Scientist: This site on an archaeal HK97 gp10 family phage protein mixes aromatic rings, charged side chains and exposed loop backbone. How does a nanobody cover the greasy parts while satisfying the polar ones?

The target is: MYNWEDRVFRYGRGKIMISAETFRDAYRIIKESARNGNYIYYSEVMDKLKRLGHRKINRGTIGGIVGEVSIMVANSTNPSVYPSAIVVKKNSIEPGKGFWGLDRGTNPPSMVPPDKRREALSEYQETVFSRVDEW

The starting nanobody, numbered sequentially like the target, is: QVQLAESGGGLVQPGGSLRLSCSASGGYFGIYSMGWYRQAPGKQRELVASISQTPDGKTNYADSVKGRFTISRDNVEKRVYLEMNNLKPEDTAVYYCNAEKLGVNYWGQGTQVTVSS

Colleague: Every structure and binding judgment here comes from computation, not measurement.

Scientist: In the binder's CDR2, Gln53 rests against the target's Tyr39 and Ile93. What does glutamine 53 to isoleucine do?

Colleague: Predicted affinity is about unchanged. Isoleucine keeps both contacts, suggesting that the amide is dispensable. The start remains the current lead.

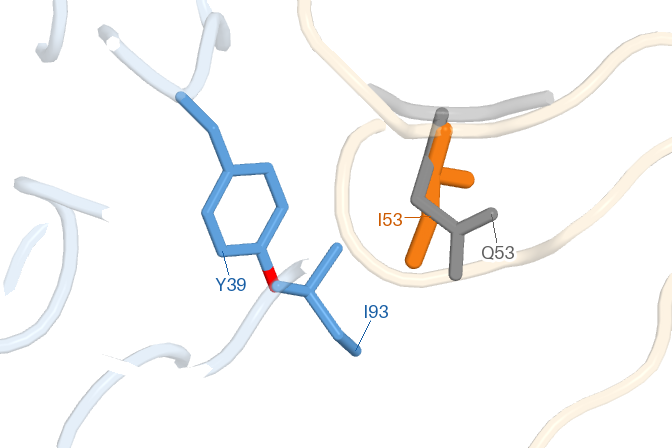
Glutamine 53 to isoleucine beside target Tyr39 and Ile93, with the old side chain gray, the new orange and target residues blue. In every panel, a dashed line is a polar contact in that particular model; the text follows the consensus of the predictions, so the two can differ.

Scientist: Binder Pro55, also in CDR2, lies against target Tyr39, Ile40 and Tyr41. What about proline 55 to arginine?

Colleague: It ranks far lower, with no reliable placement. A long, charged chain probably suits this aromatic stretch less than a compact, rigid ring.

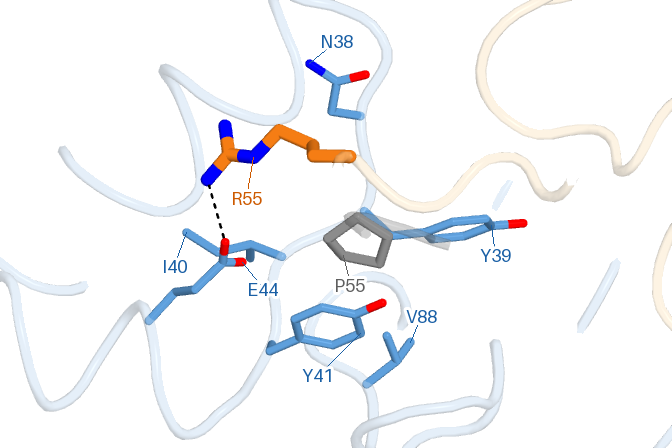
Proline 55 to arginine near target Tyr39, Ile40 and Tyr41.

Scientist: And threonine 54 to valine, where the binder touches target Ser92?

Colleague: Predicted affinity is lower, although valine still touches Ser92. The shapes are similar, so the hydroxyl may suit these polar surroundings better than a methyl.

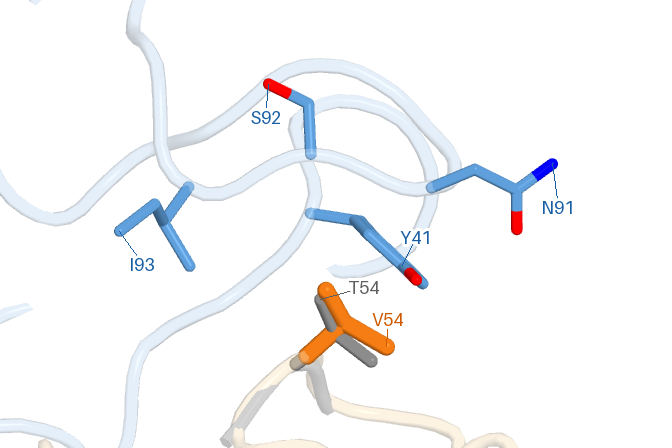
Threonine 54 to valine near target Asn91 and Ser92.

Scientist: The next trial combines glycine 30 to serine and isoleucine 31 to threonine in CDR1 with leucine 102 to phenylalanine in CDR3. On the target, the glycine grazes Gly37 and Tyr39, the isoleucine meets Tyr39, Glu126 and Phe129, and the leucine meets Arg118.

Colleague: This design is predicted to bind more tightly and becomes the current lead. Binder Ser30 hydrogen-bonds to the target's Gly37 backbone, as does framework Asn75. The new threonine keeps Tyr39 and Phe129, and the phenylalanine spans Ile93 and Arg118. Added hydrogen bonding and broader coverage could both help, but no single replacement can be credited.

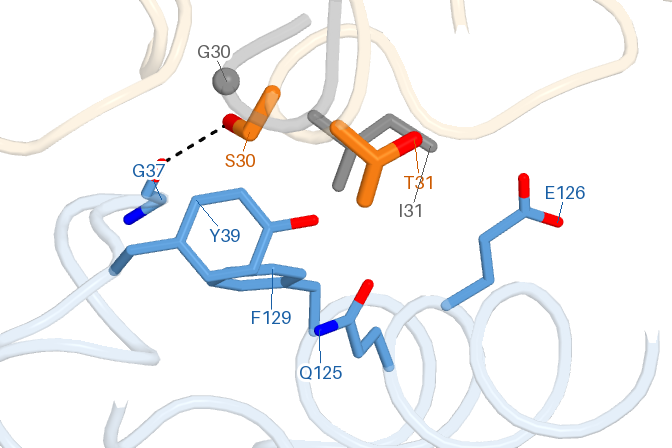
Isoleucine 31 to threonine and glycine 30 to serine near target Gly37, Tyr39 and Phe129.

Scientist: What about glutamine 53 to tyrosine, at the contact with target Tyr39 and Ile93?

Colleague: That is computed to be strongly unfavorable, and the complex cannot be modelled with confidence. Since isoleucine fits, the ring is perhaps too bulky.

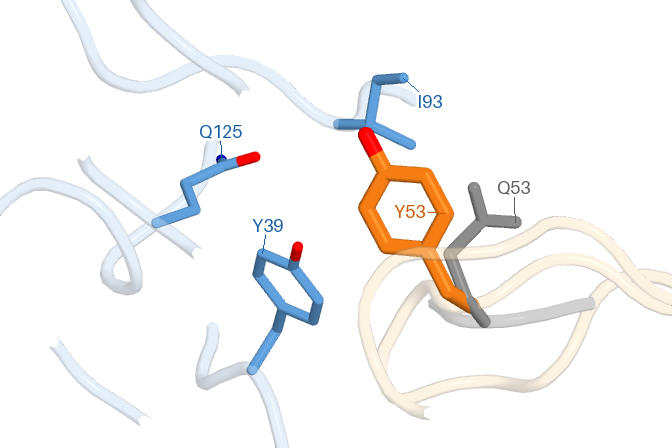
Glutamine 53 to tyrosine near target Tyr39 and Ile93.

Scientist: Binder Asp56 in CDR2 lies against target Tyr41 and hydrogen-bonds to it. How does aspartate 56 to isoleucine fare?

Colleague: It ranks much lower, without a dependable pose. Isoleucine's side chain cannot hydrogen-bond, which probably contributes.

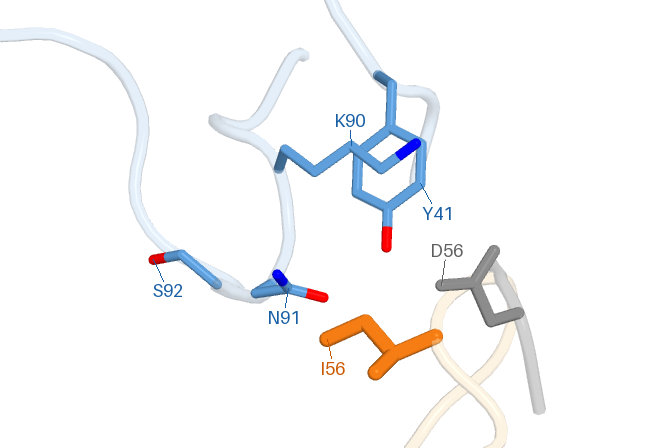
Aspartate 56 to isoleucine near target Tyr41.

Scientist: Then serine 30 to glutamate, where the binder hydrogen-bonds to the target's Gly37 backbone?

Colleague: Predicted affinity is far lower, and the placement is uncertain. A carboxylate might be poorly accommodated against the backbone and the target's nearby Phe129.

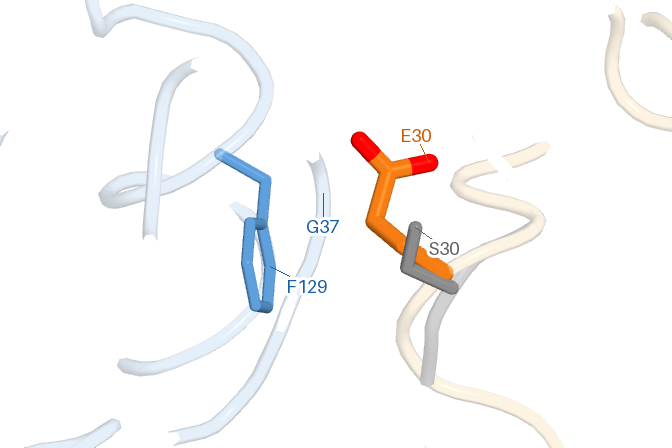
Serine 30 to glutamate near target Gly37 and Phe129.

Scientist: And aspartate 56 to tryptophan, at the hydrogen bond with target Tyr41?

Colleague: It is predicted to bind more weakly. The ring touches target Tyr39, Tyr41 and Val88, and binder Thr54 gains hydrogen bonds. However, the bond to Tyr41 disappears, and binder Pro55 leaves Ile40 and Tyr41. The new contacts apparently do not repay those losses.

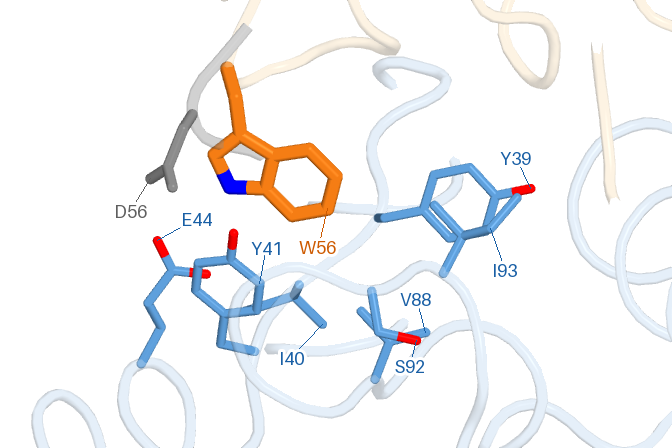
Aspartate 56 to tryptophan near target Tyr39, Tyr41 and Val88.

Scientist: Consider tyrosine 28 to leucine, glutamine 53 to lysine and proline 55 to glycine together. The CDR1 tyrosine covers target Glu126, Phe129 and Ser130, the glutamine meets Tyr39 and Ile93, and the proline meets Tyr39 through Tyr41.

Colleague: The combination ranks far lower and yields no trustworthy pose. Losing two rings while adding charge and flexibility could disrupt the fit, but the effects cannot be separated.

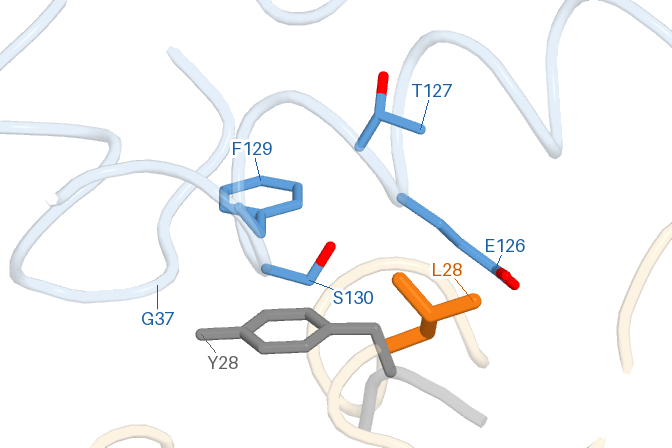
Tyrosine 28 to leucine near target Glu126, Phe129 and Ser130, with the variant overlaid on the earlier pose.

Scientist: What about tyrosine 28 to histidine, serine 30 to leucine and threonine 54 to valine? The old residues touch the target's Glu126, Phe129 and Ser130, its Gly37, and its Ser92, respectively.

Colleague: Together they are computed to be very unfavorable. Histidine hydrogen-bonds to Glu126 but loses Phe129 and Ser130. Leucine touches Gly37 and Phe129 without serine's hydrogen bond, and valine keeps Ser92. Valine ranks lower alone, so it probably contributes, though the others may too.

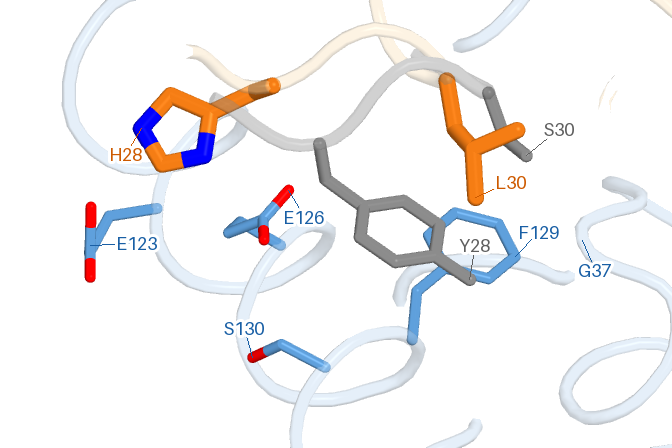
Tyrosine 28 to histidine and serine 30 to leucine near target Gly37, Glu126 and Phe129.

Scientist: In CDR3, binder Lys101 touches target Ile93 and hydrogen-bonds to Ser122. What does lysine 101 to arginine do?

Colleague: Predicted affinity is higher, making this the current lead. Arginine forms a salt bridge with target Glu126, and binder Ser30 gains contact with Phe129. The broad guanidinium group probably reaches polar partners more readily than lysine's amine.

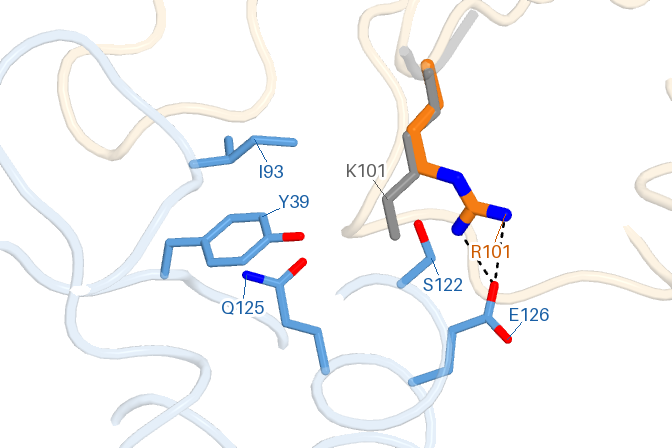
Lysine 101 to arginine near target Ile93, Ser122 and Glu126.

Scientist: Binder Tyr32 in CDR1 only brushes target Glu126. What about tyrosine 32 to histidine?

Colleague: It ranks higher and is carried forward as the current lead. Histidine makes no lasting target contact, but binder Arg101 trades its salt bridge for hydrogen bonds to target Tyr39 and Gln125, while binder Thr54 leaves Ser92. The benefit seems indirect, perhaps because the smaller ring lets arginine settle differently.

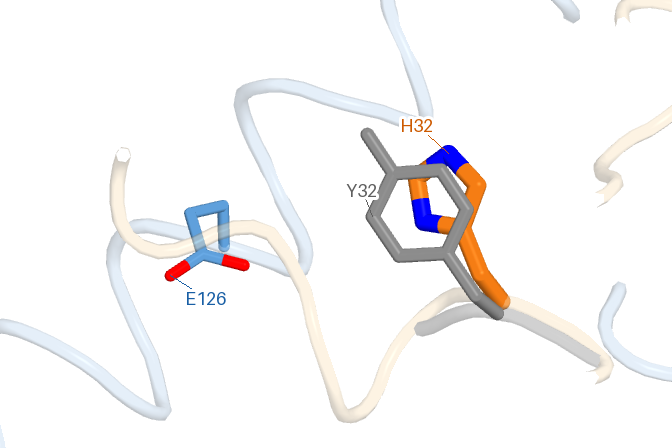
Tyrosine 32 to histidine near target Glu126.

Scientist: Now take glycine 27 to lysine, glutamine 53 to isoleucine and arginine 101 to glycine. The CDR1 glycine has no persistent target contact, the glutamine meets Tyr39 and Ile93, and the arginine touches Ile93 and hydrogen-bonds to Tyr39, Ser122 and Gln125.

Colleague: That design is predicted to bind much more weakly. The pose shifts, isoleucine keeps its contacts, and neither the lysine nor the new glycine engages the target. Isoleucine alone is neutral in the starting design, so losing arginine's network is the likeliest cause, though this trial does not isolate it.

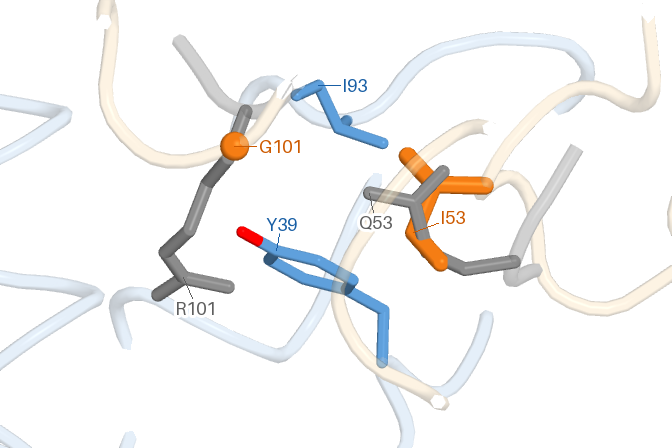
Arginine 101 to glycine and glutamine 53 to isoleucine, with target Tyr39 and Ile93 and the old binder overlaid on the new pose.

Scientist: Binder Ser30 now touches target Phe129 besides bonding to Gly37. How does serine 30 to isoleucine compare?

Colleague: Predicted affinity is lower. Isoleucine touches both without the hydrogen bond. Binder Arg101 also loses its bond to target Ser122, and framework Val76 leaves target Asn36. The branched side chain may disturb the surrounding fit.

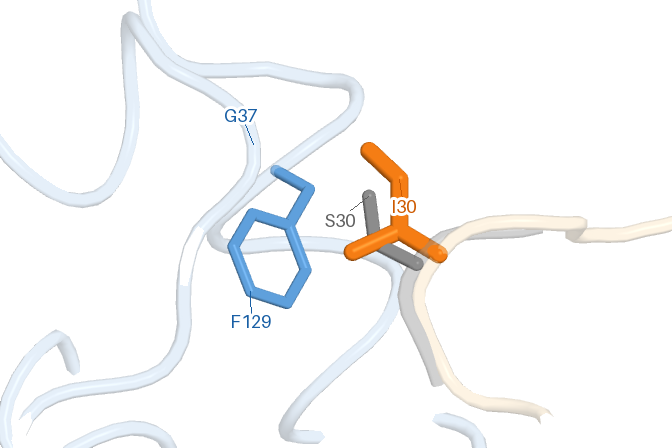
Serine 30 to isoleucine near target Gly37 and Phe129.

Scientist: And serine 30 to tyrosine, at those same Gly37 and Phe129 contacts?

Colleague: It ranks about level, so the current lead stays. Tyrosine also touches both without the hydrogen bond, which therefore seems replaceable. The ring against Phe129 may compensate, as may a new bond from the binder's Tyr28 backbone to target Glu126, despite some lost contacts elsewhere.

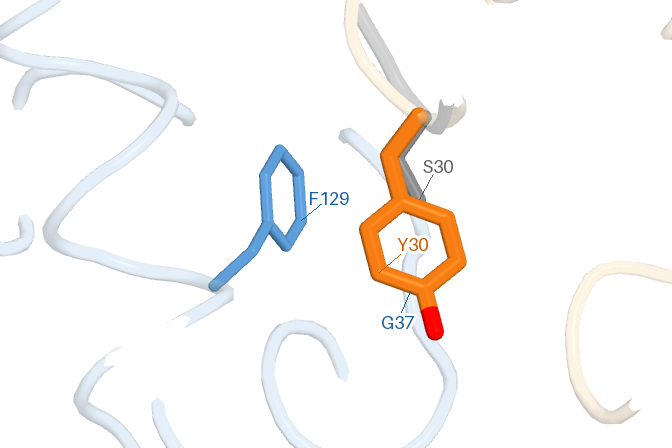
Serine 30 to tyrosine near target Gly37 and Phe129.

Scientist: Which design comes out best overall?

Colleague: The one carrying Ser30, Thr31, His32, Arg101 and Phe102. It ranks far higher than the start, with a confidently predicted interface.

Its sequence is: QVQLAESGGGLVQPGGSLRLSCSASGGYFSTHSMGWYRQAPGKQRELVASISQTPDGKTNYADSVKGRFTISRDNVEKRVYLEMNNLKPEDTAVYYCNAERFGVNYWGQGTQVTVSS

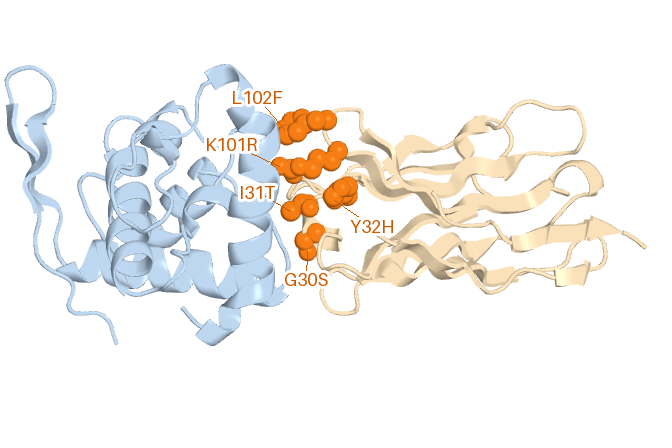
The final complex, with the target pale blue, the binder pale orange and side chains differing from the start as orange spheres.

Scientist: So what does this target want from a binder?

Colleague: Along the target's Tyr39 to Tyr41 stretch, the predictions favor the binder's compact Pro55, hydrogen-bonding Asp56 and a medium-sized side chain at 53, with polar Thr54 between them. Binder Ser30 and Asn75 satisfy the target's Gly37 backbone, though tyrosine is tolerated at 30. Binder Arg101 bonds to target Tyr39, Ser122 and Gln125, apparently helped by histidine at 32.

The favored design also sets Tyr28 against target Glu126, Thr31 against Tyr39, Glu126 and Phe129, and Phe102 against Ile93, Glu94 and Arg118, although none of these is tested alone. On the binder, the predictions discourage glutamate or isoleucine at 30, tyrosine at 53, valine at 54, arginine at 55, hydrophobic replacements at 56 and, less certainly, removing the side chain at 101.